# Antibody Fv variants against the transcriptional regulator SarZ

Target, the HTH-type transcriptional regulator SarZ: MNKDTLDYQLYLVQREIIKKYNREFLKSYSLSYQHYLVLMVLDEYNALPVLQLGEKLAFQSGTITPIVKKMEANGLVERRRMSSDERVVEVILTEKAKKLIESLKETPLNMYMSSNLTIEEYQLLMKLSKKLTDNMTY

Starting Fv: VH: QVQLVQSGAEVKKPGASVKVSCKAFGYTFDNYVIHWVRQAPGQGLEWVGWILPKPNFTNYAQKFQGRVTMTRDTSISTAYMELSRLRSDDTAVYYCARQDPGEYGGEKIQYWGQGTMVTVSS VL: DIQMTQSPSSVSASVGDRVTIACRASQSVDDRLNWYQQRPGKAPQLLIYAASNLQSGVPSRFSGSGSGTDFTLTINSLQPEDFATYYCQQHKFRTYTFGGGTKLEIK

The two are predicted to dock like this:
Amino acid sequence: MNKDTLDYQLYLVQREIIKKYNREFLKSYSLSYQHYLVLMVLDEYNALPVLQLGEKLAFQSGTITPIVKKMEANGLVERRRMSSDERVVEVILTEKAKKLIESLKETPLNMYMSSNLTIEEYQLLMKLSKKLTDNMTY
Amino acid sequence: QVQLVQSGAEVKKPGASVKVSCKAFGYTFDNYVIHWVRQAPGQGLEWVGWILPKPNFTNYAQKFQGRVTMTRDTSISTAYMELSRLRSDDTAVYYCARQDPGEYGGEKIQYWGQGTMVTVSS
Amino acid sequence: DIQMTQSPSSVSASVGDRVTIACRASQSVDDRLNWYQQRPGKAPQLLIYAASNLQSGVPSRFSGSGSGTDFTLTINSLQPEDFATYYCQQHKFRTYTFGGGTKLEIK
Repeated sequence: MNKDTLDYQLYLVQREIIKKYNREFLKSYSLSYQHYLVLMVLDEYNALPVLQLGEKLAFQSGTITPIVKKMEANGLVERRRMSSDERVVEVILTEKAKKLIESLKETPLNMYMSSNLTIEEYQLLMKLSKKLTDNMTY
Repeated sequence: QVQLVQSGAEVKKPGASVKVSCKAFGYTFDNYVIHWVRQAPGQGLEWVGWILPKPNFTNYAQKFQGRVTMTRDTSISTAYMELSRLRSDDTAVYYCARQDPGEYGGEKIQYWGQGTMVTVSS
Repeated sequence: DIQMTQSPSSVSASVGDRVTIACRASQSVDDRLNWYQQRPGKAPQLLIYAASNLQSGVPSRFSGSGSGTDFTLTINSLQPEDFATYYCQQHKFRTYTFGGGTKLEIK
């Protein structure tokens, strides 16, 4: 097994990013990285059906529901059935979550600054990462 | 053709704030860093900061940290620089400029606005 | 903070002369150095990027060299339009430090 591969390096990068988020940004708010990702997606969309939220986060079937239940128990989201289709459960940010998101709004910039990447390197890495995702997803 | 058009000259008193605009034409505004660079009369160029409109990242020179805010309105392709608690030594021409990738690597600042004179006097 | 030191701060020269302007960084910036020309009352114009690459439309009498901490802009056979102020600028570290400038004046 050769560790000098792109896929192993991406694994290490993901692990180090998660550890840095937990240590430096999320611990003081009692958030997990998964909760942070849910907040980030819902901040963009305001409200989403639970299944669509799972898809946006690339979660496997059944993974999103326990996360949402725990976040609801912590007062970060509300679940409700859509009036137009009661089979659809929608996830909506609470006011507590909106205030928390405002406190965390600079976190992606702080992570970028910690990376020591130039703007050119950052934009290229974003472009190449999207290319990899598009060709390897499914 | 890329063009950056800045707001007009401003005269301010010490302690006030100024907000200079930079409207972008001829390209996809979201994808390019905008720099703000100033030049006091008879002096050299001084980098103030940059903004990347998407995902809304900013970085400021240490000298201006706490006094400058860079923002944008993507719906009208416009970047803004606001400088607060103005002093007489903030009197300068303020330029916006677009950063481009270099053909041989690196980054270059090729497209500049016409400049906005900000005068701070009592 | 990266300090960029230009020398000389001014130079007097005649049309047809060769002029050399130096720029020194306080730490290595690799080849992430640009050169700009600024004529009075105008915005700066890019001359050289990535230390040695001539921007499109810039006359070939301009050239750049160097890497790391020491960089040079050379103007061969000065023309009347070359009397201006020249700035180096680093972009290695997501900050964009300019040198103090070199004013090129007609003798």

The site on SarZ spans two helical stretches and the loop from S115 to T118 that joins them. In the starting complex, heavy-chain F57 rests against target P108, L109, Y112 and Y122, while heavy-chain V33 and W50 cover target I119. Light-chain R94 lies along the target loop, and CDR-H3 meets target E120.

All structures and effects on binding described here come from computation, not experiment. Residues are numbered sequentially along each chain, rather than by an antibody scheme. The parent sequence is the best design so far, initially the starting Fv.

## 1. Heavy-chain F57->Y

Heavy-chain F57->Y is predicted to weaken binding. In the parent sequence, this CDR-H2 phenylalanine sits on a largely hydrophobic patch formed by target P108, L109, Y112 and Y122. The added hydroxyl may be awkward to bury there, but the variant has no reliable modelled pose to confirm this. The mutation is dropped.

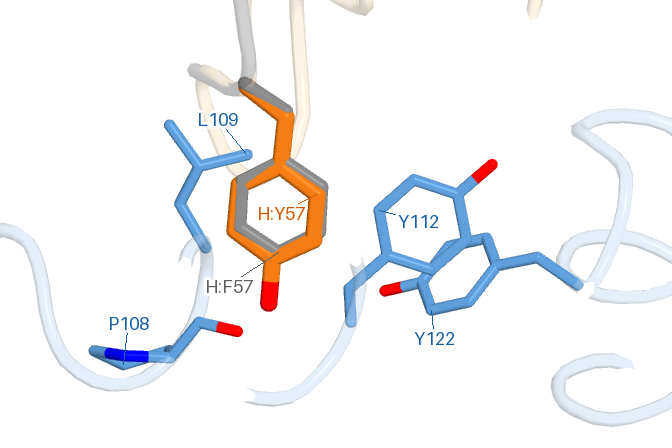
Heavy-chain F57->Y, with the old side chain in gray, the new one in orange and target P108, L109, Y112 and Y122 in blue. The close-ups each come from a single predicted structure, whose polar contacts are dashed; some don't hold up in repeat predictions, and the text doesn't count them.

## 2. Heavy-chain F57->L

With heavy-chain F57->L, binding is predicted to weaken greatly, and phenylalanine stays. The variant cannot be placed on the target with confidence. Leucine is hydrophobic too, so the result suggests that the patch around target Y112 and Y122 also needs the broad, flat surface of a ring.

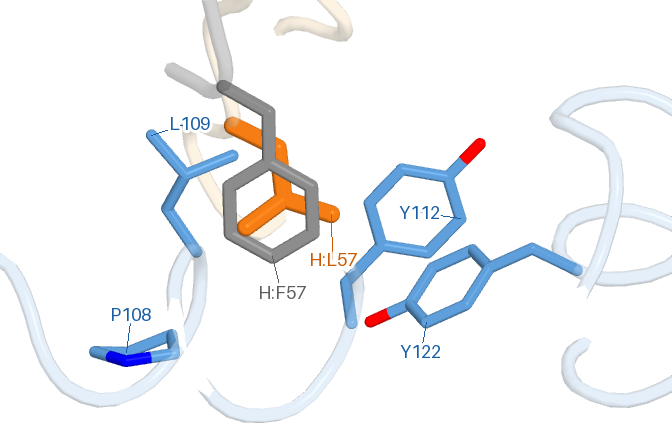
Heavy-chain F57->L beside target P108, L109, Y112 and Y122.

## 3. Light-chain R94->K

Light-chain R94->K is predicted to strengthen binding greatly and enters the parent sequence. In CDR-L3, the arginine contacts target Y112, M113, N116, L117 and T118, with hydrogen bonds to the backbone of M113 and L117. Lysine stays against target Y112, M113 and L117 and bonds to the backbone of S115 and L117.

Its compact charged tip may fit the backbone carbonyls at this helix end better than the wide guanidinium does. Elsewhere, target I119 gains packing from heavy-chain L52 and loses it from light-chain Y96.

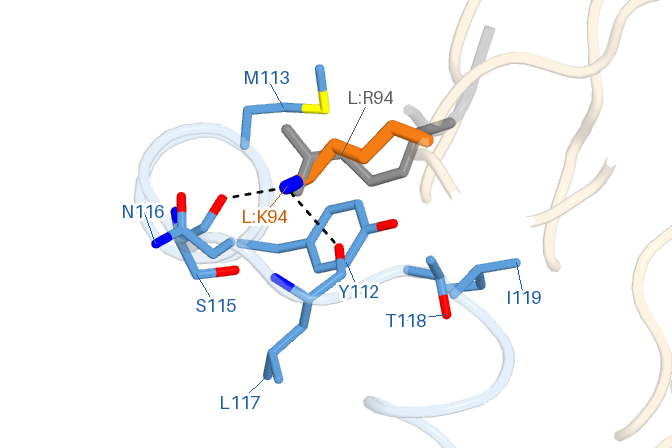
Light-chain R94->K with target Y112, M113 and S115 through I119.

## 4. Light-chain K94->M

Light-chain K94->M is predicted to weaken binding sharply, so lysine remains. No trustworthy pose emerges for this design. Methionine has a similar reach but cannot donate hydrogen bonds to the backbone of target S115 and L117, which suggests that lysine's amino group matters more than its aliphatic stem.

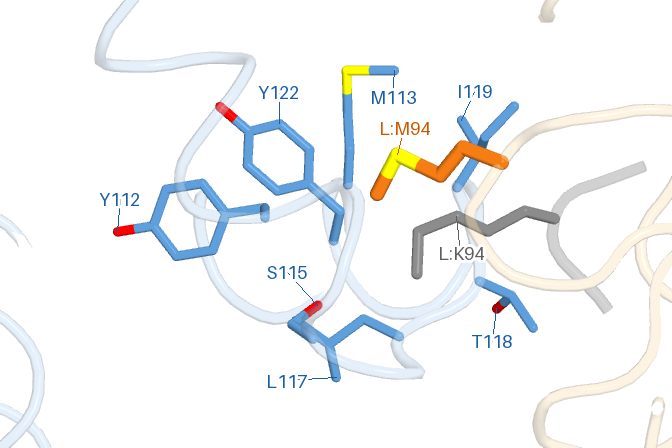
Light-chain K94->M among target residues including Y112, M113, S115 and L117.

## 5. Light-chain K92->A

The mutation light-chain K92->A is predicted to strengthen binding and is carried forward. Both lysine and alanine only graze target T118, so direct contacts do not explain the gain. Elsewhere, heavy-chain Y104 gains packing and a hydrogen bond with target E121. A small residue in CDR-L3 may help the neighboring CDR-H3 settle against the target.

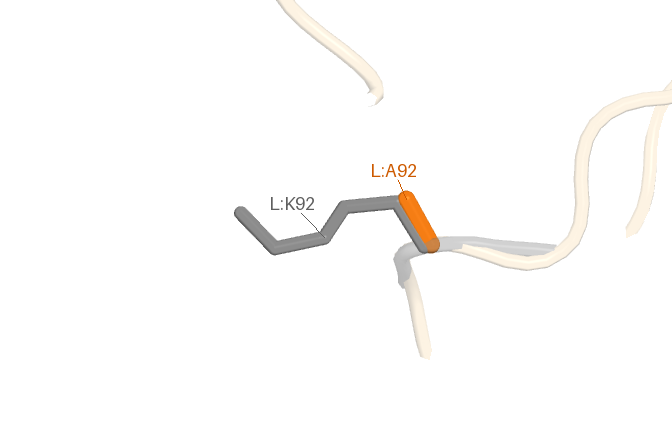
Light-chain K92->A, with no target residue near enough to be drawn.

## 6. Light-chain K94->Q

Binding is predicted to weaken with light-chain K94->Q, which is not kept. Glutamine preserves the packing against target Y112, M113 and L117 and adds N116. It still bonds to the target backbone at L117, while the bond to S115 gives way to one to Y112. Since a neutral donor makes comparable contacts and still falls short, lysine's positive charge probably contributes.

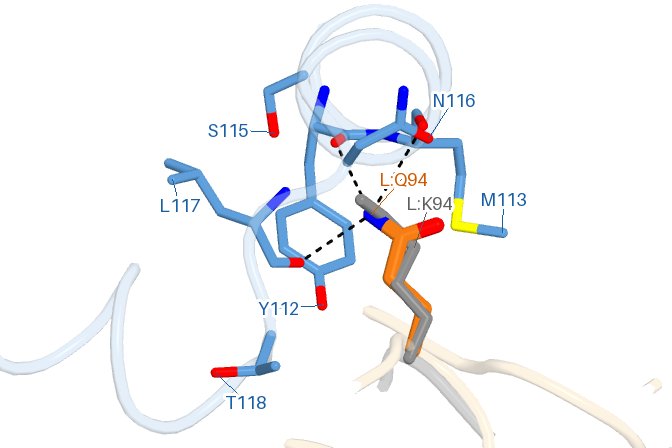
Light-chain K94->Q with target Y112, M113 and S115 through T118.

## 7. Heavy-chain N59->D

Heavy-chain N59->D is predicted to weaken binding, and the parent sequence keeps asparagine. Either residue lies against target M113. However, heavy-chain N31 loses its backbone hydrogen bond to target Q123, and heavy-chain L52 comes away from target I119 and Q123, while light-chain K94 picks up target N116. A negative charge beside a nonpolar methionine may be costly enough to shift the heavy chain.

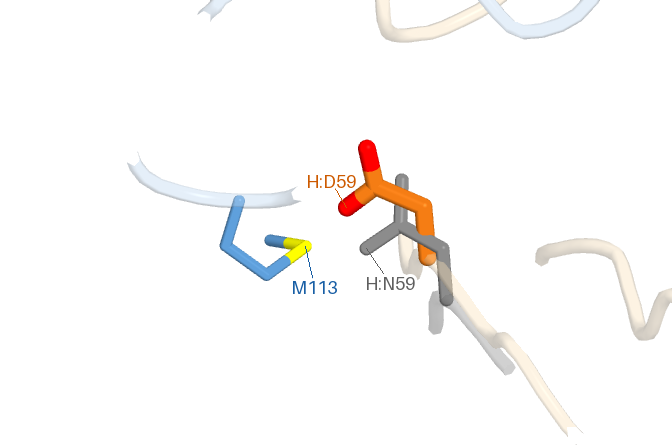
Heavy-chain N59->D next to target M113.

## 8. Light-chain Y96->N

Light-chain Y96->N leaves predicted binding about the same. The tyrosine only brushes target I119 in the parent sequence, and asparagine makes no lasting contact with the target. The ring appears to contribute little in this setting. Tyrosine is retained.

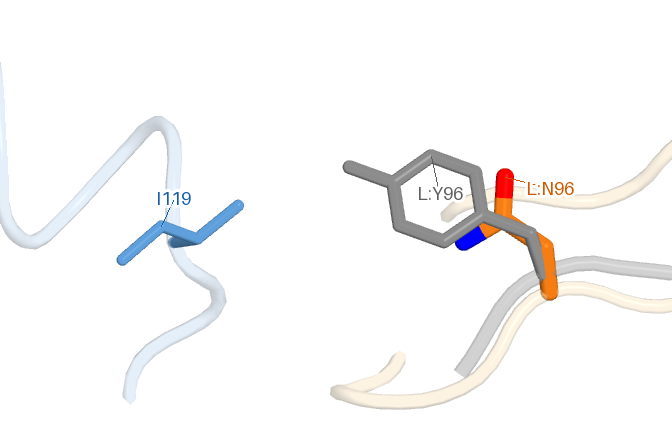
Light-chain Y96->N near target I119.

## 9. Heavy-chain L52->G

Heavy-chain L52->G is predicted to weaken binding severely and is discarded. This CDR-H2 leucine sits against target I119 and Q123, and glycine has no side chain to take its place. Lost hydrophobic cover and a more flexible loop are both plausible causes, though the variant's pose is too uncertain to separate them.

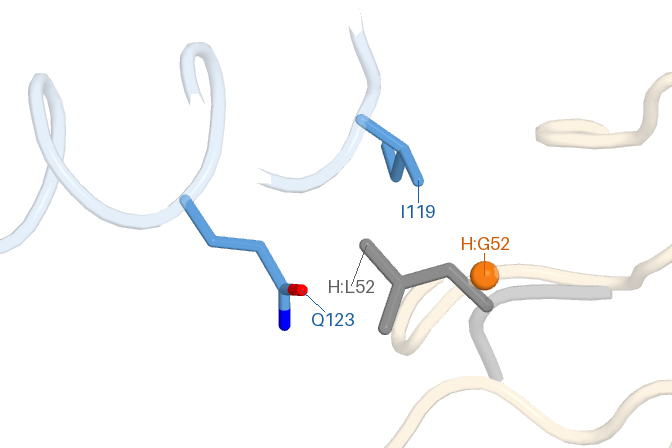
Heavy-chain L52->G laid onto the parent sequence's pose, with target I119 and Q123.

## 10. Heavy-chain F57->Y

Heavy-chain F57->Y, now made with light-chain K94 and A92 in place, is again predicted to weaken binding. This time the variant has a usable pose. Tyrosine keeps the ring contacts with target P108, L109, Y112 and Y122 and adds a hydrogen bond to the backbone of P108. That bond may not repay the cost of stripping water from the hydroxyl. Phenylalanine stays.

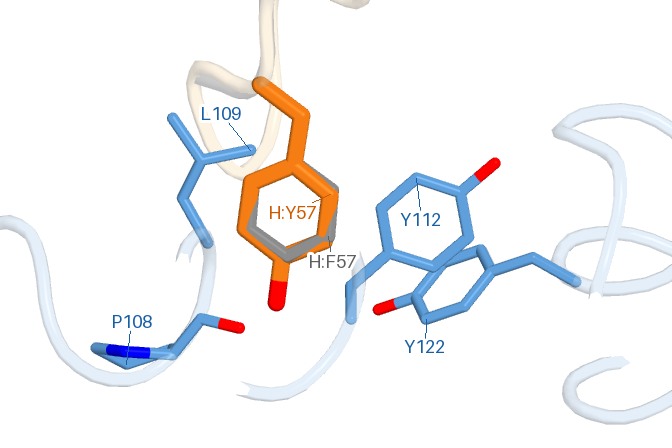
Heavy-chain F57->Y against target P108, L109, Y112 and Y122.

## 11. Light-chain F93->R

Predicted binding is essentially unchanged by light-chain F93->R, and the parent sequence stands. Both side chains make only glancing contact with target T118. Tolerance of an aromatic ring and a charged group alike fits a position at the rim of the interface.

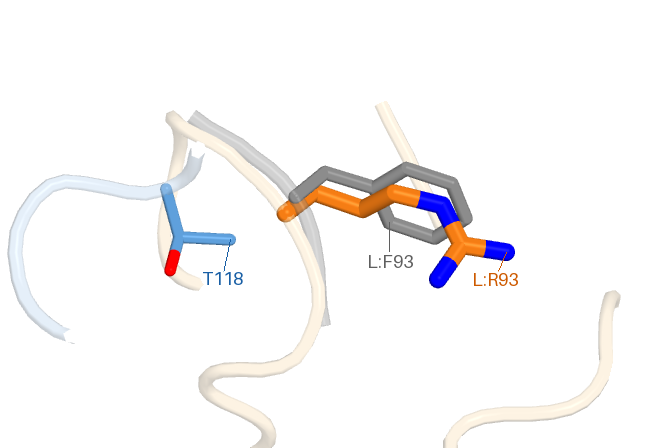
Light-chain F93->R near target T118.

## 12. Heavy-chain G105->L

Heavy-chain G105->L has little effect on predicted binding and is not adopted. The glycine's backbone hydrogen bond to target E120 is replaced by leucine packing against target L124. Heavy-chain Y104 loses its hold on target E121 and L124, while light-chain R32 forms a salt bridge with target E121. The gains and losses seem to cancel.

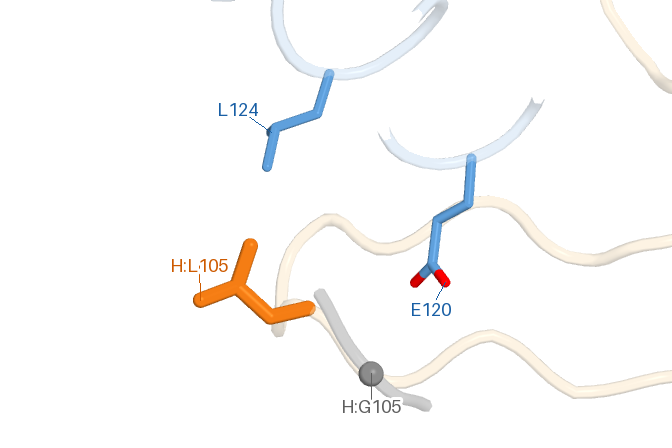
Heavy-chain G105->L with target E120 and L124.

## 13. Light-chain A92->N

Light-chain A92->N is predicted to weaken binding, so alanine remains. Alanine's faint contact with target T118 disappears, and light-chain F93 packs there instead. Heavy-chain L52 loses target Q123, and heavy-chain Y104 loses the packing and hydrogen bond with target E121 that appear in design 5. Together, these designs suggest that a small side chain here acts indirectly, by supporting heavy-chain contacts.

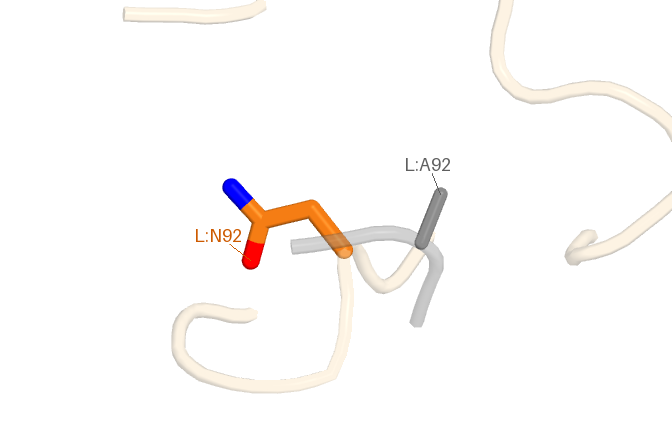
Light-chain A92->N, with the old binder laid onto the new pose and no target residue close enough to be drawn.

## 14. Heavy-chain F57->S

With heavy-chain F57->S, binding is predicted to weaken greatly, and the mutation is set aside. The model gives no dependable pose. Small, polar serine presumably leaves target P108, L109, Y112 and Y122 uncovered, in keeping with the preference for a nonpolar ring that leucine and tyrosine also suggest.

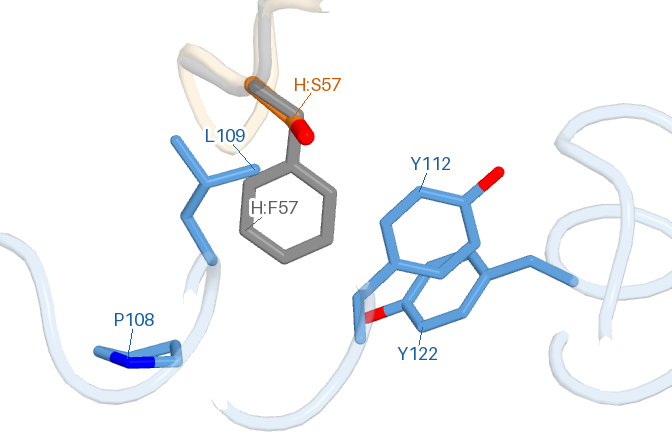
Heavy-chain F57->S laid onto the parent sequence's pose, with target P108, L109, Y112 and Y122.

## 15. Heavy-chain T58->Y

Heavy-chain T58->Y is predicted to strengthen binding and is kept. Threonine scarcely reaches target L109, whereas tyrosine lies against it and hydrogen-bonds to target E106. The longer side chain seems to extend the interface, pairing its ring with a nonpolar residue and its hydroxyl with a carboxylate. A close approach of like charges between heavy-chain E107 and target E120 also disappears, which may help.

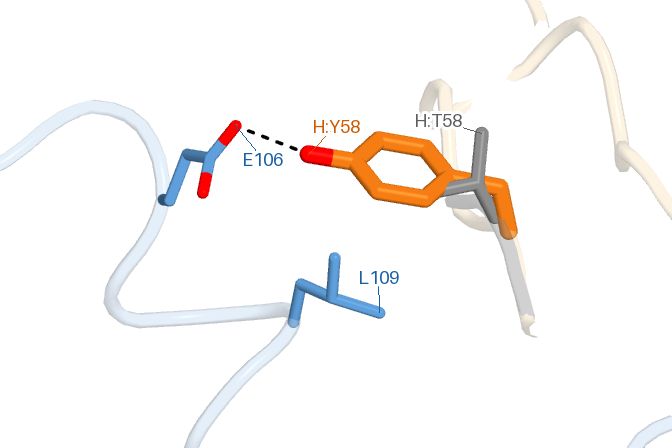
Heavy-chain T58->Y with target E106 and L109.

## The best design and what SarZ wants from a binder

The best design of the series carries light-chain R94->K + light-chain K92->A + heavy-chain T58->Y. It is predicted to bind far more strongly than the starting Fv, and its interface is modelled with confidence.

Its sequence: VH: QVQLVQSGAEVKKPGASVKVSCKAFGYTFDNYVIHWVRQAPGQGLEWVGWILPKPNFYNYAQKFQGRVTMTRDTSISTAYMELSRLRSDDTAVYYCARQDPGEYGGEKIQYWGQGTMVTVSS VL: DIQMTQSPSSVSASVGDRVTIACRASQSVDDRLNWYQQRPGKAPQLLIYAASNLQSGVPSRFSGSGSGTDFTLTINSLQPEDFATYYCQQHAFKTYTFGGGTKLEIK

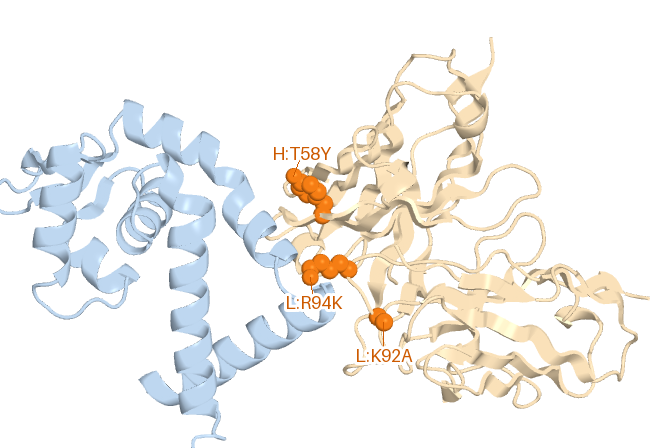
The whole final complex, with SarZ in pale blue, the Fv in pale orange and the side chains that differ from the start as orange spheres.

The predictions favor a hydrophobic core built on CDR-H2. Heavy-chain position 57 does best with phenylalanine against target P108, L109, Y112 and Y122, and position 52 favors leucine's bulk over target I119 and Q123. Heavy-chain V33 and W50 also cover target I119 but are not varied. Tyrosine at heavy-chain position 58 extends the contact to target L109 and E106.

At the target loop, the predictions favor a compact, positively charged donor to the backbone: lysine at light-chain position 94 outranks arginine, glutamine and methionine. They also favor alanine at light-chain position 92, which goes with heavy-chain Y104 reaching target E121. Light-chain positions 93 and 96 and heavy-chain position 105 each tolerate the one substitution tried.

On these predictions, the things to avoid are a smaller or more polar residue at heavy-chain position 57, glycine at heavy-chain position 52, aspartate at heavy-chain position 59, an uncharged residue at light-chain position 94 and a larger polar one at light-chain position 92.